A binder at this site on a PNPLA domain-containing protein from Heterotrichida has to cover nonpolar side chains while accommodating the charges and exposed backbone among them. Helices supply leucines, valines and aromatic rings, and the adjoining loops mix further hydrophobic residues with glycines and acidic groups. The binder is a 65-residue minibinder with two helices. All structures are computed, and every binding verdict is a prediction from the modelled interface rather than a measurement.

Target sequence: MWRRIILLFAISGAYALNGNCRVLAIGGGTERGAYEAGAIYGLINNLPAGQAEYDVVTGVGIGAINAMIVASYPQGQESQAAAKLQSFWTSFTAGTLYSDWIGGLVTGLLYESGLFDTSPMKKTIKGLSPATKFPRWIGVGCTDLISGNYVFFNSTGQTLANMQTAIYASASDPGIFPLVKLNNFQLVSGAIKFSVDILDAVNACYQLGYSQQQIIIHSILGAGLKLKTVDAINYKTLQVLMRYFEIAAYDTFMQVLEDAGHDFPLIDMQYTIYPSNGLNHTLYPYDFTPAELIQEFNLGQADALKQIKTSLITE

Starting binder: YKKTPEEEEIVRPAIELAFKVLQSLIANAMSLDPGSPDGRVAHGAADAGMKFMMVLLRKFEEERQ

Mutations are always in the binder. Each mutant is made from and compared with the reference, the best design up to that point, which is initially the starting binder.

The first mutant combines P34M and F52V. Loop residue P34 rests on target A248, and F52, in helix 2, lies against target L115, G175 and I176. The pair is predicted to weaken binding greatly and is discarded. The model cannot place this binder reliably, so its contacts are unknown. Losing the aromatic ring or loosening the loop could each be responsible.

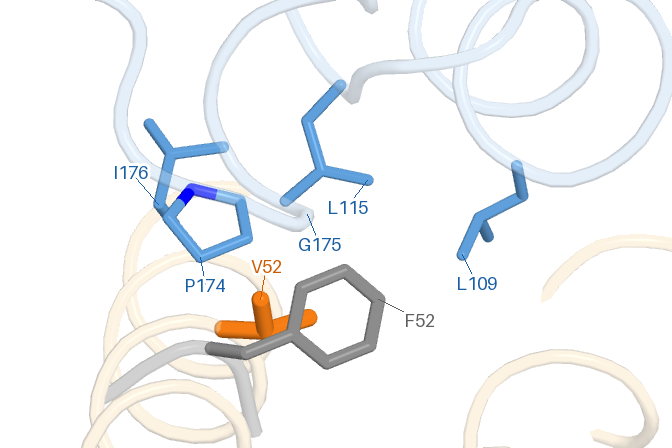
F52V near target L109, L115, G175 and I176, with the old side chain in gray, the new one in orange and target residues in blue. Each close-up shows one of several predicted models, with close polar atoms joined by dashes; a bond that most other predictions lack is treated as absent in the text.

M50F changes a helix 2 methionine that contacts target F245. Predicted binding falls far below that of the reference, which is retained. Again no dependable binding mode emerges. A rigid ring may be unable to fit a space to which the flexible methionine adapts.

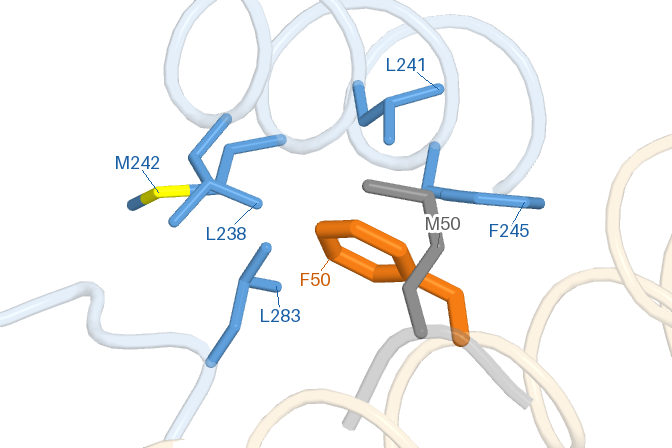
M50F with target L238, L241, M242, F245 and L283.

V11A and D47M come together. V11, in helix 1, contacts target V106, while D47, in helix 2, has no persistent partner. The predicted verdict is a gain, and this mutant becomes the reference. A11 only grazes target V106, L109 and L110, and M47 reaches target F245. Replacing a carboxylate with a nonpolar chain beside that ring plausibly helps, as might relief of crowding at position 11, but neither mutation is tested alone. Binder E63 also now lies near the like charge of target D100.

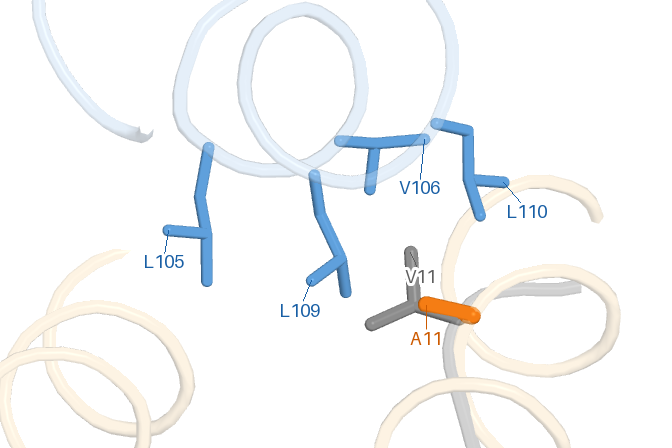
V11A with target L105, V106, L109 and L110.

I10A shortens a helix 1 residue that leans on target L110. The computed binding verdict is neutral, and I10 stays. Alanine scarcely reaches L110, while binder K51 gains a salt bridge to target D173 and binder R58 meets target L283. Either the isoleucine contributes little or these additions offset its loss.

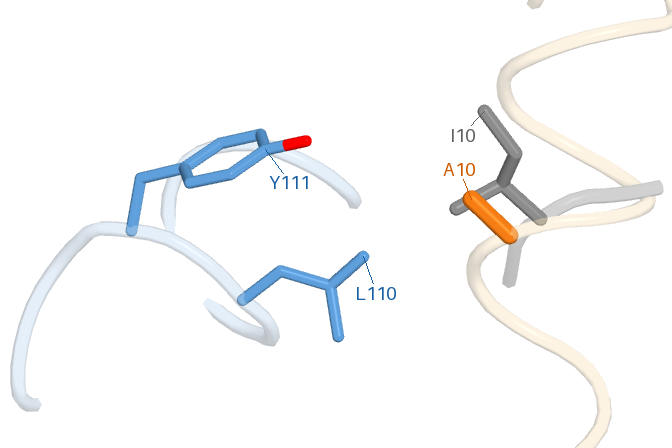
I10A with target L110 and Y111.

The next mutant carries E7P, M30F and V41I. In helix 1, E7 contacts target V106 and M30 brushes target L241 and Y244; in helix 2, V41 brushes target I192. The set is predicted to weaken binding greatly and is dropped. F30 settles against Y244 and I41 remains marginal, but P7 largely leaves V106. Binder Y1 also loses target G103 and G104, and binder P34 loses target A248. Proline may disturb the start of helix 1, although the two bulkier residues could also shift the binder.

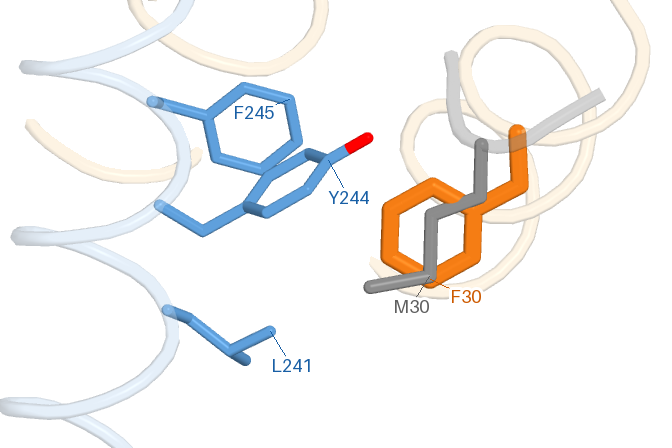
M30F with target L241, Y244 and F245.

Y1H and K3L, in the N-terminal loop, are combined with G44N in helix 2. Y1 lies over target G103 and G104, whereas K3 and G44 only skim target V106 and I192, respectively. Predicted binding surpasses that of the reference, and all three mutations are carried forward. H1 and L3 behave much like their predecessors, but N44 sits against I192 and hydrogen-bonds to its backbone. An amide is well suited to pairing with exposed loop backbone, which makes this the likeliest explanation, though it is not isolated.

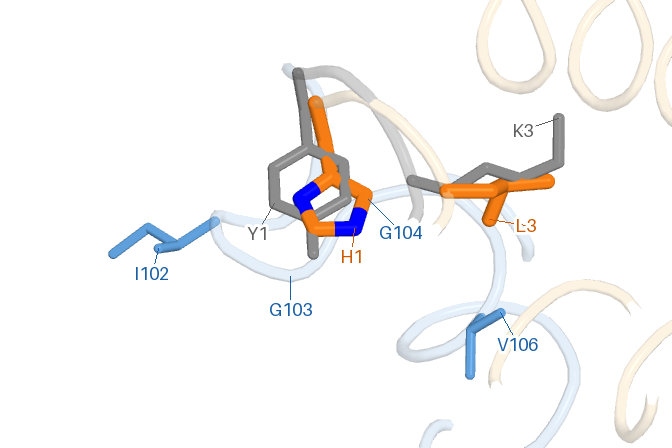
Y1H and K3L with target I102, G103, G104 and V106.

A11V, A14V and N44K follow. A11 lightly touches target V106 and L109, A14 rests on L109, and N44 holds the backbone of target I192. The predicted verdict is a loss, leaving the reference unchanged. The valines add little contact, and K44 still lies on I192 but without the hydrogen bond. Binder I10 loses target L110, and binder A45 loses I192. The missing bond may matter, and the branched valines may also nudge helix 1 away.

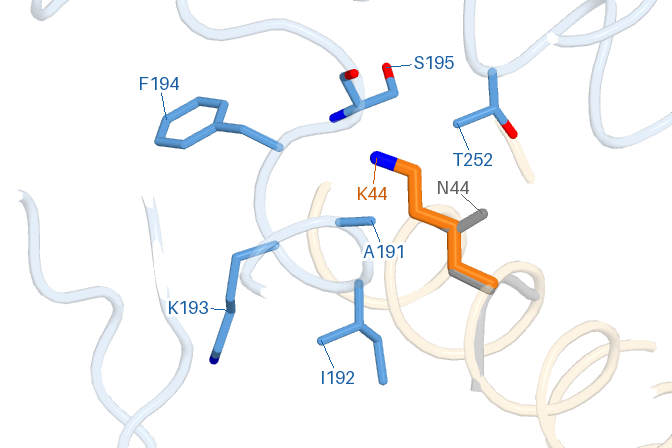
N44K with target A191, I192, K193, F194 and T252.

K20R alters a helix 1 residue with no lasting target contact. The computed binding verdict is neutral, and K20 is kept. The arginine finds no partner either, as expected of a charge-conserving exchange away from the interface.

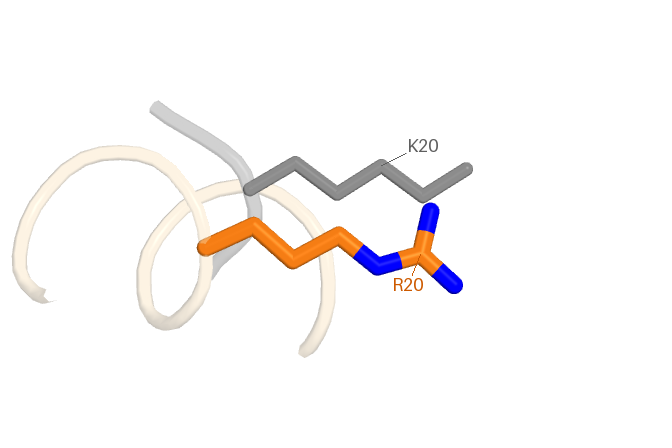
K20R, with no target residue near enough to be drawn.

R40F, E62D and E63R all fall in helix 2. R40 lies along target T252 and V256 and forms a salt bridge with target D259. E62 has no stable partner, while E63 contacts target G104 and L105 and hydrogen-bonds to the L105 backbone. The combination is predicted to weaken binding greatly and is rejected. Its position on the target is too uncertain to assign contacts. Phenylalanine cannot form the salt bridge, and arginine cannot accept a hydrogen bond as glutamate does, so there are at least two plausible causes.

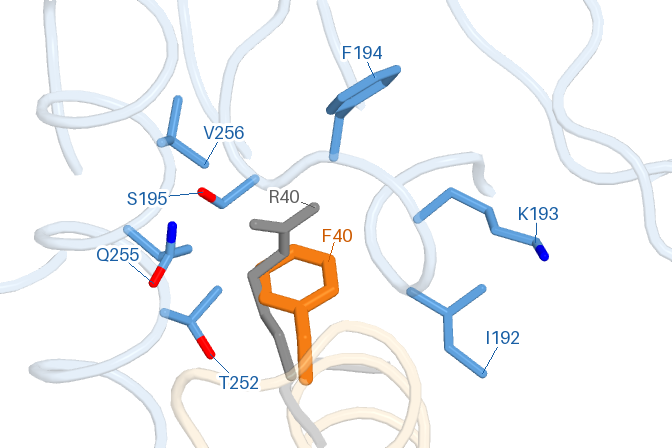
R40F with target I192, K193, T252, Q255 and V256.

The next pair is K59D and E63Q. K59, in helix 2, forms a salt bridge with target D100 and lies against target L105 and F116, while E63 holds the L105 backbone. Predicted binding trails that of the reference, which stands. Q63 preserves the glutamate's contacts, including the hydrogen bond, but D59 places a negative charge beside D100. Turning attraction into repulsion is the probable cost. Binder I10 also leaves target L110, and new contacts from binder K51 and R58 to target Y286 and P285 evidently do not compensate.

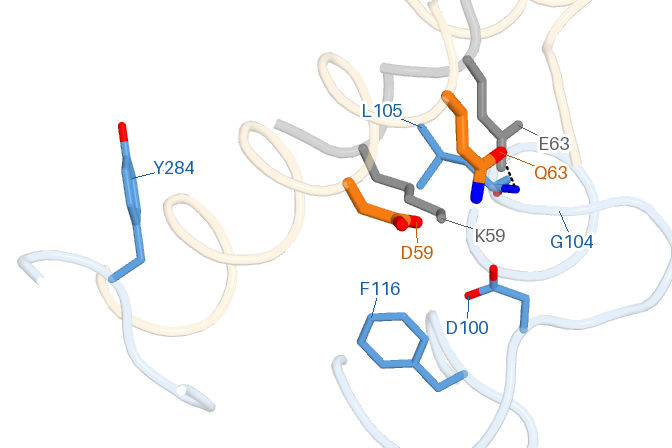
K59D and E63Q with target D100, G104, L105, F116 and Y284.

V41A, V55F and E63A are introduced together in helix 2. V41 now contacts target I192, V55 nestles among target L115, F116 and P285, and E63 bonds to the backbone of target L105. The predicted verdict is a large loss, and none is kept. Both alanines retain only glancing contact, and the hydrogen bond disappears. F55 reaches target I176 and Y286 but gives up L115. Binder F60 gains target L109, while binder H1, I10 and L56 lose target G103, L110 and L105, respectively. This spread suggests a displaced binder, perhaps levered by the larger ring, although the truncations may contribute.

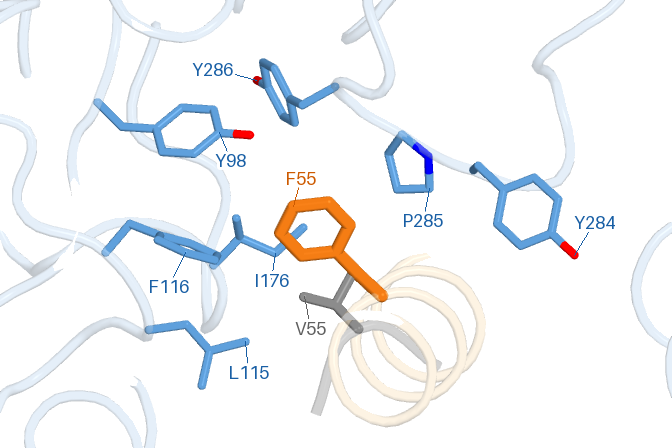
V55F with target L115, F116, I176, P285 and Y286.

F52W enlarges the ring that sits against target L115, G175 and I176. The computed binding verdict is unfavorable, so F52 remains. Tryptophan keeps those partners, adds target L109 and hydrogen-bonds to the G175 backbone, so the contacts do not explain the decline. Since the mutant containing valine here also fares poorly, the space may be best matched to phenylalanine.

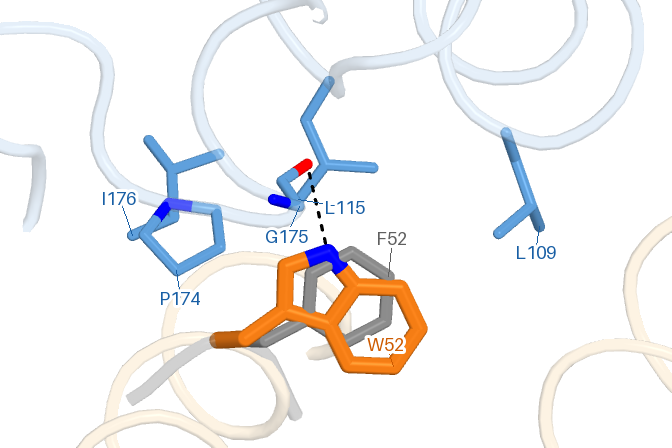
F52W with target L109, L115, P174, G175 and I176.

K59I and E63M replace the residues that engage target D100 and the backbone of target L105. They are predicted to weaken binding greatly and are not adopted. I59 contacts target L105, L115 and F116, and M63 stays on target G104 and L105, but both the salt bridge and the hydrogen bond are gone. Binder L56 loses L105, while binder V55 gains target I176 and binder R58 bonds to the backbone of target P285. Nonpolar contact apparently cannot replace the polar pairings. The milder decline with K59D and E63Q, which preserves the hydrogen bond, is consistent with that bond mattering.

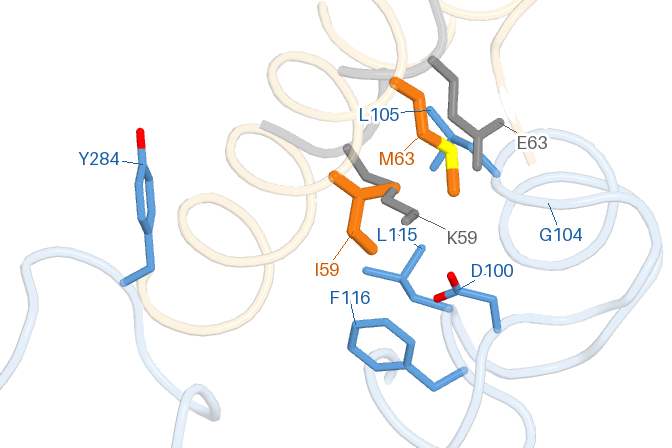
K59I and E63M with target D100, G104, L105, L115 and F116.

L17E puts a charge at a helix 1 position that has no sustained contact with the target. Predicted binding exceeds that of the reference, and the mutant takes its place. E17 does not engage the target either, although binder R58 now contacts target L283 and makes a backbone hydrogen bond with target Y284. Any effect is presumably indirect, and the contacts do not reveal its route.

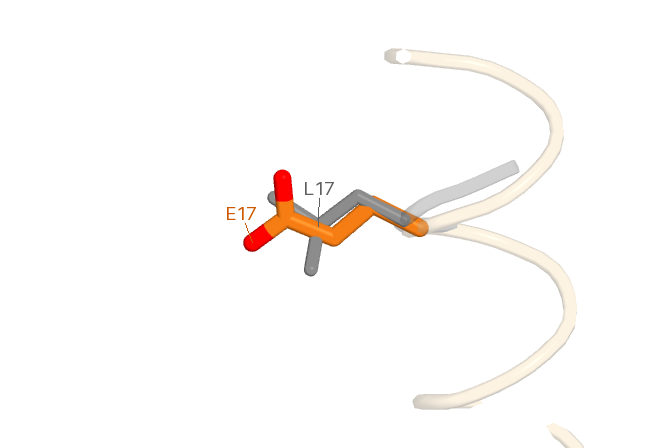
L17E, with no target residue within drawing range.

R40I and N44D change two polar residues of helix 2. R40 pairs with target D259 and lies over target T252 and V256, while N44 hydrogen-bonds to the backbone of target A191 and I192. The predicted verdict is a large loss, and the reference is retained. I40 touches target T252 and Q255 without a salt bridge, and D44 touches I192 without hydrogen bonds. Binder V41 and K51 also lose target I192 and I176, respectively. Aspartate, unlike asparagine, cannot donate to backbone carbonyls, which may compound the loss of the ion pair.

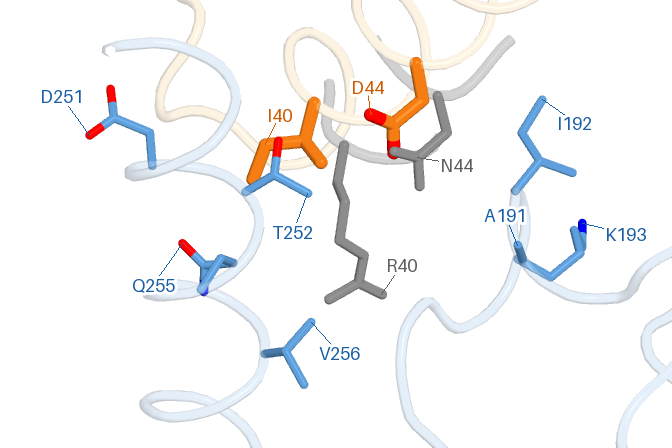
R40I and N44D with target A191, I192, D251, T252, Q255 and V256.

The best design overall is the L17E mutant, which also carries Y1H, K3L, V11A, G44N and D47M. Its modelled interface is confident, and it is predicted to bind far better than the starting binder.

Final binder: HKLTPEEEEIARPAIEEAFKVLQSLIANAMSLDPGSPDGRVAHNAAMAGMKFMMVLLRKFEEERQ

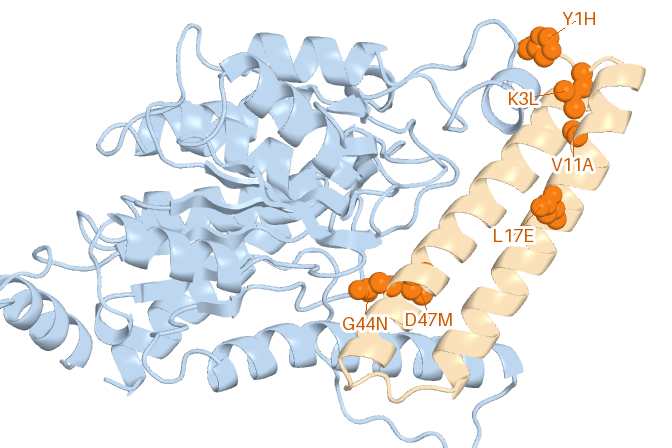
The final complex, with the target in pale blue, the binder in pale orange and side chains that differ from the start as orange spheres.

For this target, the predictions favor an interface carried mainly by helix 2, with nonpolar side chains of matched size. Binder M50 suits target F245, F52 suits target L115, G175 and I176, and V55 suits target L115, F116 and P285, while L56 and F60 cover target L105. Helix 1 does well with small residues at 11 and 14 and tolerates alanine at 10. Methionine at 47 accompanies a gain, although its F245 contact does not persist in the final model.

Around these, the predictions favor specific polar partners: arginine at 40 for target D259, asparagine at 44 for the backbone of target A191 and I192, lysine at 59 for target D100, and a hydrogen-bond acceptor at 63 for the backbone of target L105. In the final model, binder K51 also pairs with target E31 and D173, and binder R58 and E62 engage target Y284. Much of this evidence comes from combined mutations, so individual contributions remain inferred. The changes to avoid, on these predictions, are added bulk at 50, 52 or 55, an acid at 59, and hydrophobic replacements for the polar partners, even where they appear to add contact.